Engineer: The site on our target, a DUF6916 domain-containing protein from Mesorhizobium, mixes small nonpolar side chains and exposed backbone with charged arginines. How does a nanobody cover the greasy parts while satisfying the polar ones?

The target sequence: MASVSDFEQGQTFTIEAGGRQIPLELSAVKPIAASPRPGGGFSLLFKGPRDIALPQATYLFTGESGSHEIFIVPVAADATGRLYEAVFN

The starting nanobody: EVQLQESGGGLVQAGGSLRLSCAASGRTSSIFLVGWFRQAPGKEREFVAEIDLDNGRTYYADSVKGRFTISRDNAKNTVYLQMNSLKPEDTAVYYCAAQTEDEVGDYYWGQGTQVTVSS

Structure prediction before any mutation:
């Protein structure tokens, strides 16, 4: 079970989709108040490249210290990139 | 395999309106993102607008925001670009592009439709 301590703002993860290695930067880690999750609920905001859109799905995120299966939802895009949210509640 | 066909281009006076259509055929149920791009003579292709078909979110280039609206008709597998308050600088070939869930990072492109805005 993933814990908020597994994640730190500024970390870079890589996912594989469509035969590509796609970098995602963890841009925010936010606690969720009043969560039933052991150790507390939290959300993660990931920023990915503008020119590659990821559909809503679960991906294997590989970081420096290990891998996590994370479900993400596209939530925004702008000229610099695309934002995805994962919620652990 | 997805095929895209644009229509609705033409000649219009400045201040006028046009609606472009992008009809999709083939493996359309796998499409999750549709966008419009344009290319003026001597310039690189530039992003205009996109719509995420899973959640309905839209995004626009600053140069068209407030004037152009992207929308969809799921029953017809068609995405529209409503272009209002057209300016001569909107003159370009407009291309529809789509991404599918299983071919992340790859776009399917239409053939393009010419839009010419006269002053």
């Amino acid at each position: 079970m993933a814990s908020v301590s597994d994640f730190e703002q500024g970390q870079t993860f890589t996912i594989e989709a469509g035969g590509r290695q796609i970098p995602l930067e963890l841009s925010a880690v936010k606690p969720i108040a009043a969560s039933p999750r052991p150790g507390g609920g939290f959300s993660l905001l990931f920023k990915g490249p503008r020119d590659i859109a990821l559909p809503q799905a679960t991906y294997l995120f590989t970081g420096e210290s290990g891998s996590h299966e994370i479900f993400i939802v596209p939530v925004a895009a702008d000229a610099t990139g695309r934002l995805y949210e994962a919620v652990f509640n | 395999e997805v095929q895209l066909q644009e229509s609705g281009g033409g000649l219009v006076q400045a201040g006028g309106s046009l609606r472009l259509s992008c009809a999709a055929s083939g493996r359309t149920s796998s499409i999750f993102l549709v966008g419009w791009f344009r290319q003026a003579p001597g310039k690189e292709r530039e992003f205009v607008a996109e719509i995420d078909l899973d959640n309905g979110r839209t995004y626009y280039a600053d140069s068209v925001k407030g004037r152009f609206t992207i929308s969809r008709d799921n029953a017809k597998n068609t995405v529209y670009l409503q272009m209002n308050s057209l300016k001569p600088e909107d003159t370009a070939v407009y291309y529809c592009a789509a991404q599918t869930e299983d071919e992340v990072g790859d776009y399917y492109w239409g053939q393009g439709t010419q839009v010419t805005v006269s002053s």

Analyst: That depends on which side chain goes where. Every structure and binding change here comes from computer prediction rather than measurement. Numbering runs sequentially along each chain, not by an antibody scheme.

Engineer: Weaker or stronger: the binder with E50Q, D52V and Y59F, all in CDR2?

Analyst: Much weaker, by prediction, with no reliable pose. In the parent sequence, E50 forms salt bridges with target R50 and R82, D52 grazes target P74, and Y59 rests on target A77. Losing the salt bridges could be costly, but three simultaneous mutations obscure the cause.

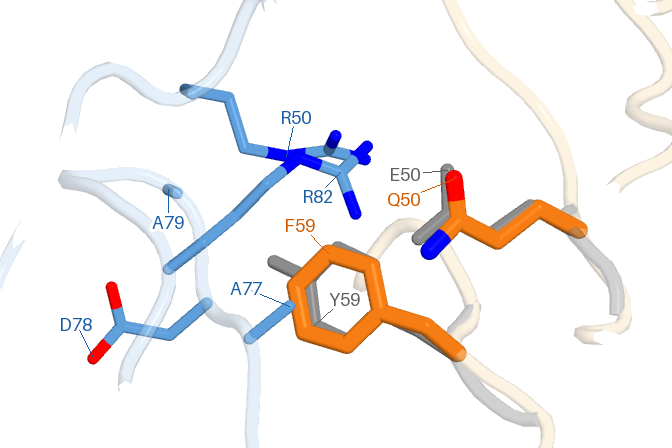
Y59F and E50Q overlaid on the parent's pose near target R50, A77 and R82, with old side chains gray, new ones orange and target residues blue. The close-ups each come from a single predicted structure, whose polar contacts are dashed; the text counts only contacts that most of the models share.

Engineer: Do Q99E and V104I in CDR3 improve binding?

Analyst: No, the prediction is roughly neutral. E99 turns a faint contact with target A53 into packing and a hydrogen bond to its backbone. I104 keeps valine's contacts with target A17, P55 and R20. The added bond brings no evident gain.

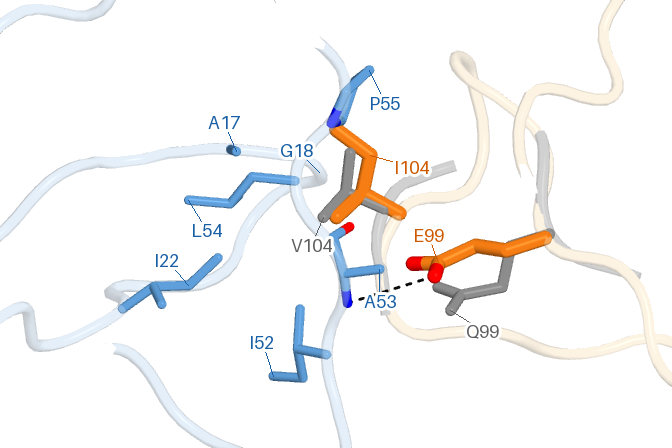
V104I and Q99E with target A17, A53 and P55.

Engineer: Is N55Q in CDR2 expected to increase affinity?

Analyst: No, little change is expected. The longer amide gives up a hydrogen bond to the backbone of target P74, bonding to target Q56 and touching V73 instead. It looks like an even trade.

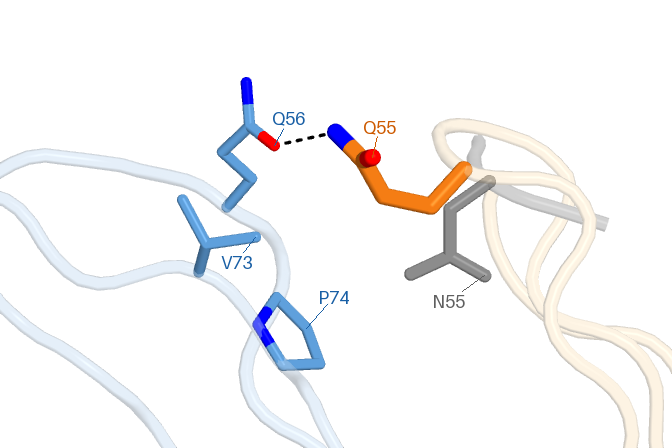
N55Q with target Q56, V73 and P74.

Engineer: True or false: D52Y makes the nanobody a weaker binder.

Analyst: False, it is predicted to be stronger. Aspartate hardly reaches target P74, whereas tyrosine packs against it and hydrogen-bonds to target R82, which plausibly explains the gain. Binder Y59 also gains a bond to the target's A76 backbone, while binder N55 loses its bond to P74. D52Y joins the parent sequence.

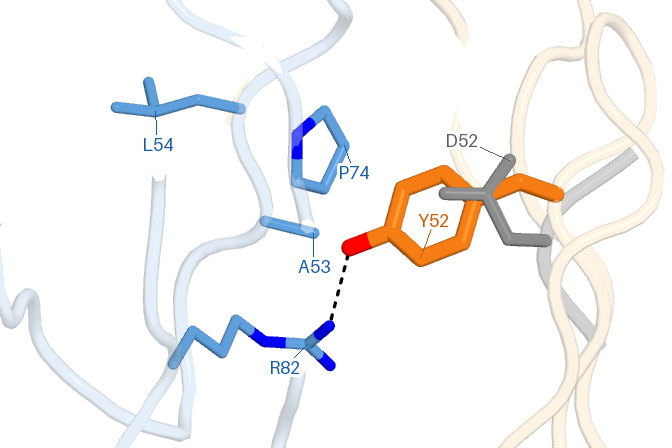
D52Y with target P74 and R82.

Engineer: Verdict on Y107H in CDR3?

Analyst: Beneficial in the model, and carried forward. Tyrosine only brushes target D51 and R82, and histidine makes no lasting contact, so the contacts don't explain the improvement.

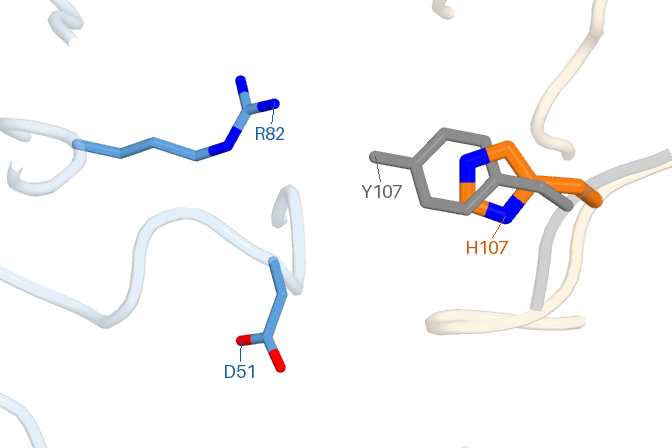
Y107H with target D51 and R82.

Engineer: Weaker or stronger with F32I in CDR1?

Analyst: Far weaker, as predicted, and the binder has no dependable pose. F32 lies across target A53, L54 and P55. Isoleucine is also hydrophobic, so the broad, flat shape of the ring probably matters.

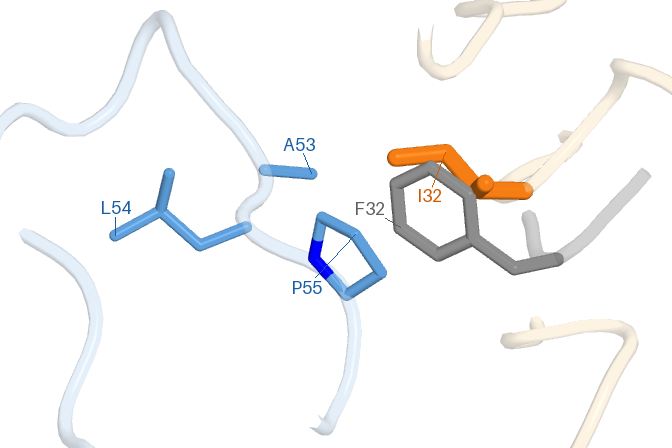
F32I with target A53, L54 and P55.

Engineer: Do Y52N, R57Y and V104I together improve binding?

Analyst: Yes, the model says so, and all three are kept. N52 gives up the packing on target P74 and the bond to R82, but Y57 takes over both. Where arginine engaged only target V75, the ring spans P74 through A76. I104 retains only target P55, and binder D54 now meets target Q56. The handover to Y57 may be what helps, though it isn't isolated here.

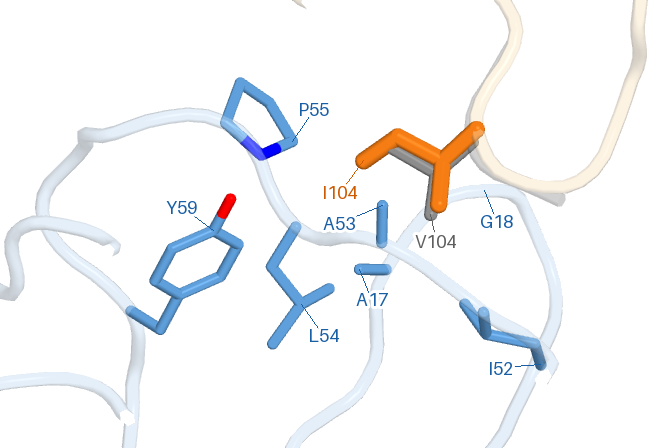
V104I with target A17, I52 and P55.

Engineer: Are F32Y and D54H expected to increase affinity?

Analyst: No, a large decrease is expected. Y32 keeps phenylalanine's packing and adds a hydrogen bond to the target's A53 backbone, but H54 loses contact with target Q56. Binder Y57 gains a bond to the target's A77 backbone while letting go of P74 and R82. Either mutation could be responsible.

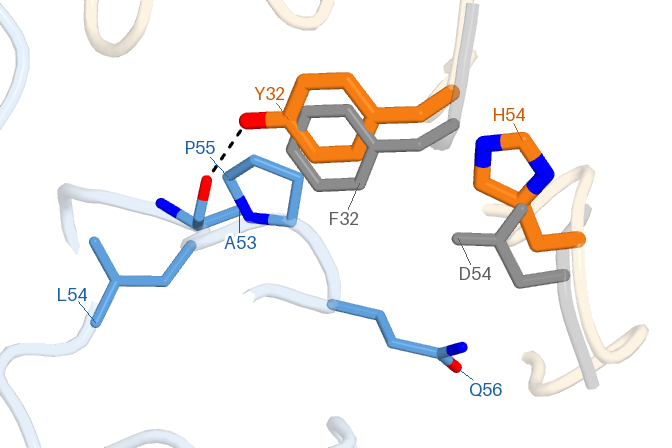
F32Y and D54H with target A53, P55 and Q56.

Engineer: True or false: L33I in CDR1 weakens binding.

Analyst: True, it is computed to be weaker. Leucine skims target A53 and R82, while isoleucine packs on A53. CDR3 gains contacts with target A17 and R20, but binder D54 loses target Q56 and binder Y57 loses target P74. Branching nearer the backbone may nudge CDR2 out of position.

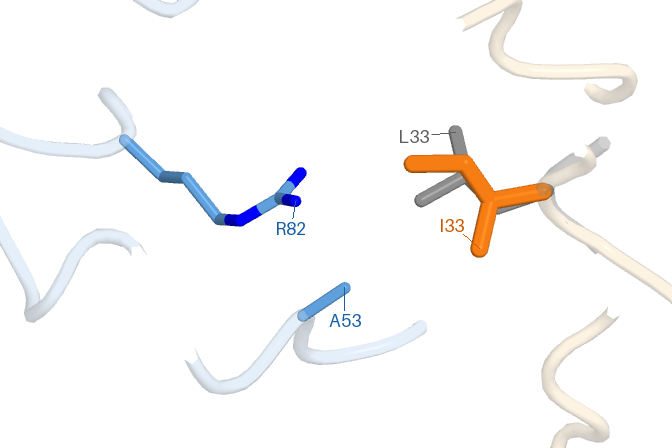
L33I with target A53 and R82.

Engineer: Verdict on Q99F, E101D and H107Y?

Analyst: Strongly detrimental, by prediction. F99 presses more closely on target A53, D101 stays on target P55, and Y107 grazes target R82. Binder Y59 gains contacts with target V75 and A76, while binder Y57 loses P74, A76 and R82. The mutant also undoes the helpful Y107H, but the blame can't be divided.

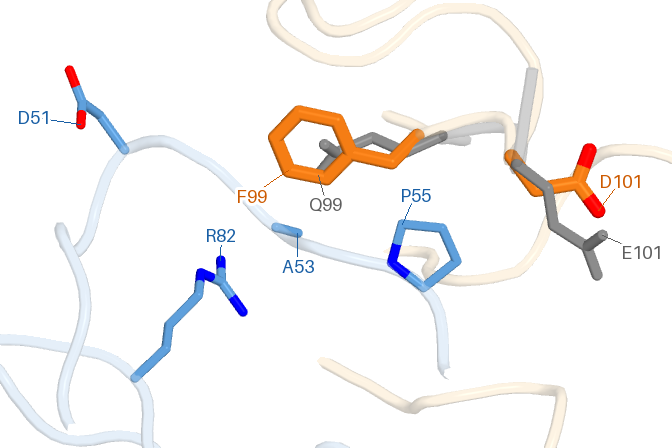
Q99F and E101D with target A53 and P55.

Engineer: Weaker or stronger with Y57G?

Analyst: Predicted weaker. Glycine gives up the packing along target P74, V75 and A76 and the hydrogen bond to R82. This lone mutation suggests that the tyrosine contributes, though glycine may also loosen the loop.

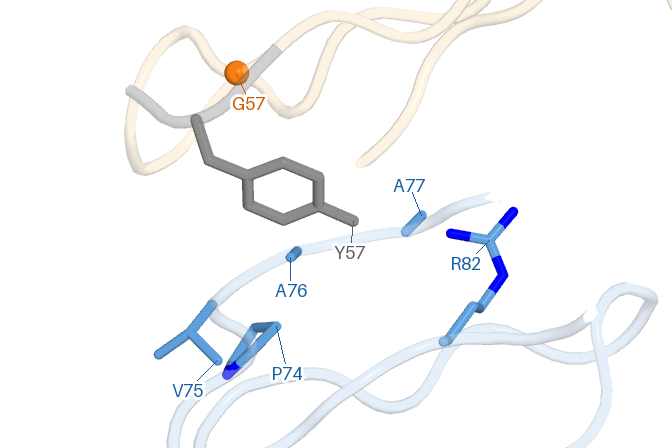
Y57G with target P74, V75, A76 and R82.

Engineer: Does Y59K improve binding?

Analyst: No, it makes modelled binding much worse. In the parent sequence, binder Y59 packs against target R50, A77 and D78 and bonds to the A79 backbone. Lysine engages only A77. Binder I104 regains target A17 and R20, but binder E50 loses its salt bridge to target R50, and binder Y57 loses target P74 and R82. A positive charge probably sits badly near those arginines, and lysine covers less surface than the ring.

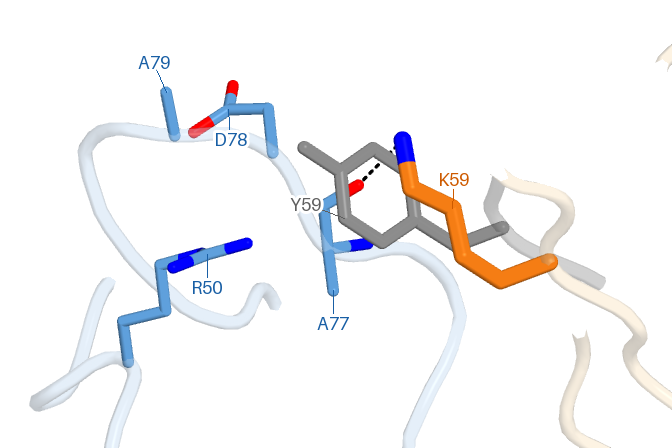
Y59K with target R50, A77, D78 and A79.

Engineer: Are D54G and H107Y expected to increase affinity?

Analyst: No, a decrease is expected. G54 loses the contact with target Q56, and Y107 only skirts target R82. Since histidine at 107 helped earlier, its removal might account for the drop without any cost from glycine.

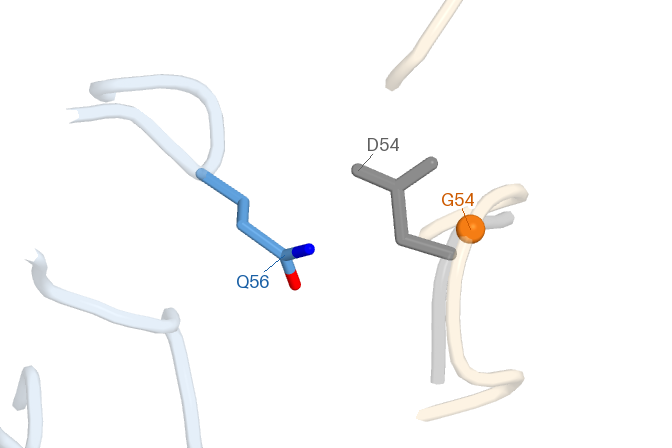
D54G with target Q56.

Engineer: True or false: N52S and D54Y make a weaker binder.

Analyst: False, the mutant is predicted to be much stronger and becomes the parent sequence. S52 drops a marginal contact with target P74. Where aspartate touched only target Q56, Y54 packs against P55, Q56 and P74 and hydrogen-bonds to the Q56 backbone. Binder I104 adds target A17, G18 and I52, although binder Y57 loses its bond to target R82. A ring bridging two prolines is an attractive explanation, and the smaller serine may give it room.

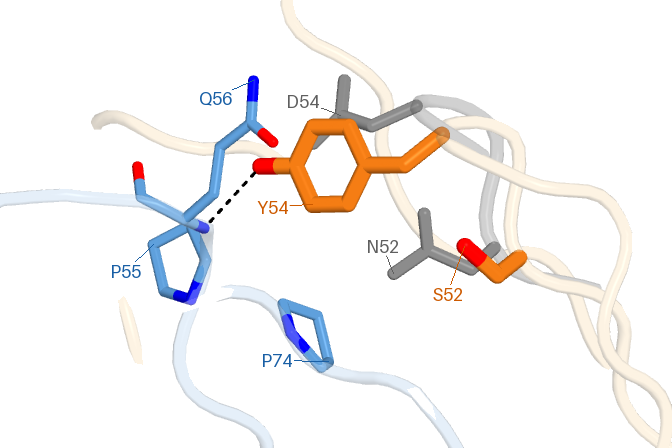
D54Y and N52S with target P55, Q56 and P74.

Engineer: Verdict on E50Y and G105L?

Analyst: Very detrimental in the model. Y50 packs against and hydrogen-bonds to target R82, but the salt bridges to both target arginines are gone. L105 reaches target R20 and I52, where glycine only grazed I52. Lost charge pairing is a plausible cause, though leucine could also strain CDR3.

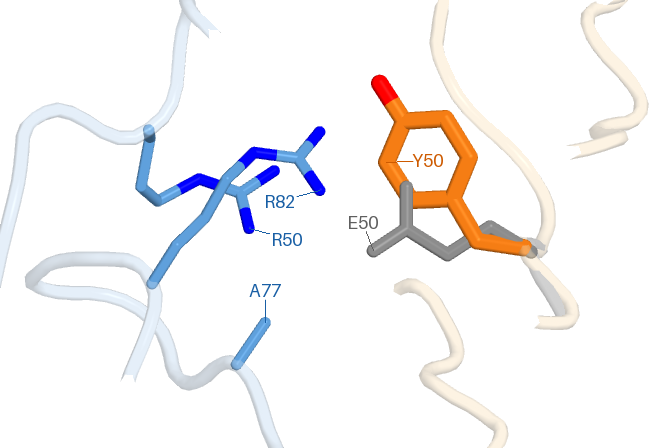
E50Y with target R50, A77 and R82.

Engineer: Weaker or stronger with Y54A, Y57A and I104L?

Analyst: Much weaker, the prediction says. A54 keeps just a trace of contact with target Q56, and A57 leaves the target's P74 to A76 stretch. L104 holds target A17 and P55 and bonds through its backbone to R20, but loses G18 and I52. Stripping away two rings probably matters most, though the leucine may contribute.

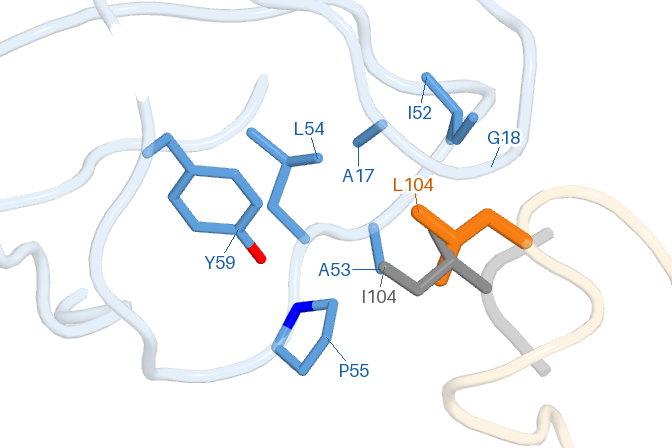
I104L with target A17, G18, I52 and P55.

Engineer: Do L33E, Y54M and I104L improve binding?

Analyst: No, predicted binding is far worse. E33 gains a salt bridge with target R82, and binder D106 forms one with target R20. M54 keeps target P55 and Q56 but loses P74 and the backbone bond, while L104 again loses target G18 and I52. The new salt bridges don't rescue this combination.

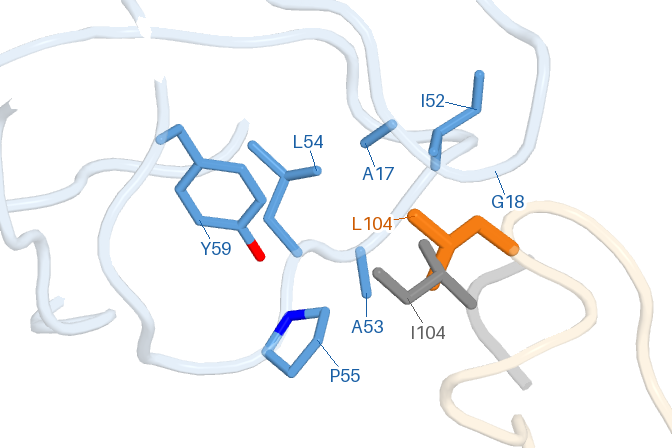
I104L with target A17, I52 and P55.

Engineer: Is Y54S expected to increase affinity?

Analyst: No, a decrease is expected. Serine makes only glancing contact with target Q56 and P74, losing P55 and the backbone bond. Binder Y57 picks up target A77 and R82, without making up the difference. This single mutation supports a role for the ring at 54, since a hydroxyl on a short side chain doesn't replace it.

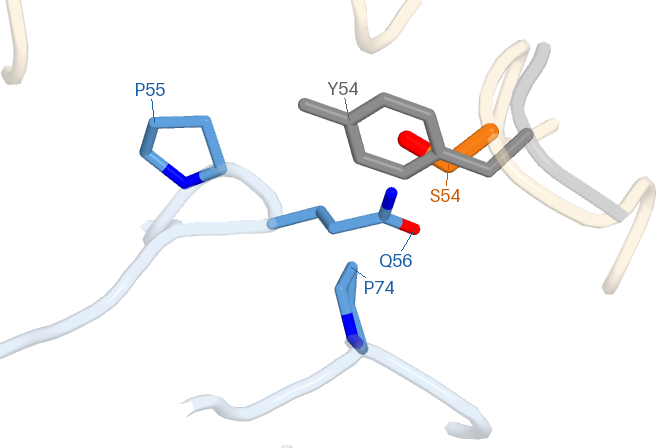
Y54S with target P55, Q56 and P74.

Engineer: Which design comes out best overall?

Analyst: The one carrying D52S, D54Y, R57Y, V104I and Y107H relative to the start. It is predicted to bind much more strongly, with a confidently modelled interface.

Its sequence: EVQLQESGGGLVQAGGSLRLSCAASGRTSSIFLVGWFRQAPGKEREFVAEISLYNGYTYYADSVKGRFTISRDNAKNTVYLQMNSLKPEDTAVYYCAAQTEDEIGDHYWGQGTQVTVSS

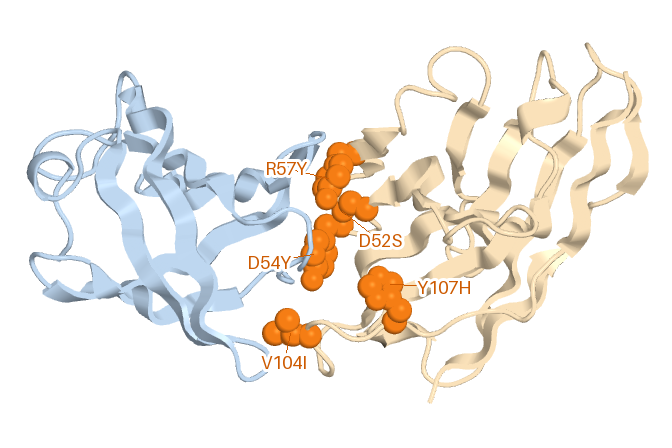
The final complex, with the target pale blue, the binder pale orange and side chains that differ from the start as orange spheres.

Engineer: So what does this target want from a binder?

Analyst: The predictions favor aromatic rings over its shallow nonpolar patches. Binder F32 covers target A53 to P55, Y54 bridges target P55, Q56 and P74, Y57 follows target P74 to A76, and Y59 lies against target R50, A77 and D78. A single mutation away from the ring weakens predicted binding at each position.

They also favor keeping binder E50 paired with target R50 and R82, and I104 against target A17, G18, I52 and P55, though neither is tested alone. Binder E101 also rests on target P55, and N55 bonds to the target's P74 backbone, with glutamine tolerated in the starting design. Binder position 52 can be small once 54 and 57 are tyrosines, and histidine beats tyrosine at 107 for reasons unseen.

What they disfavor is shrinking those rings, isoleucine at binder 32 or 33, lysine at binder 59, and counting on an extra hydrogen bond or salt bridge while existing packing is lost.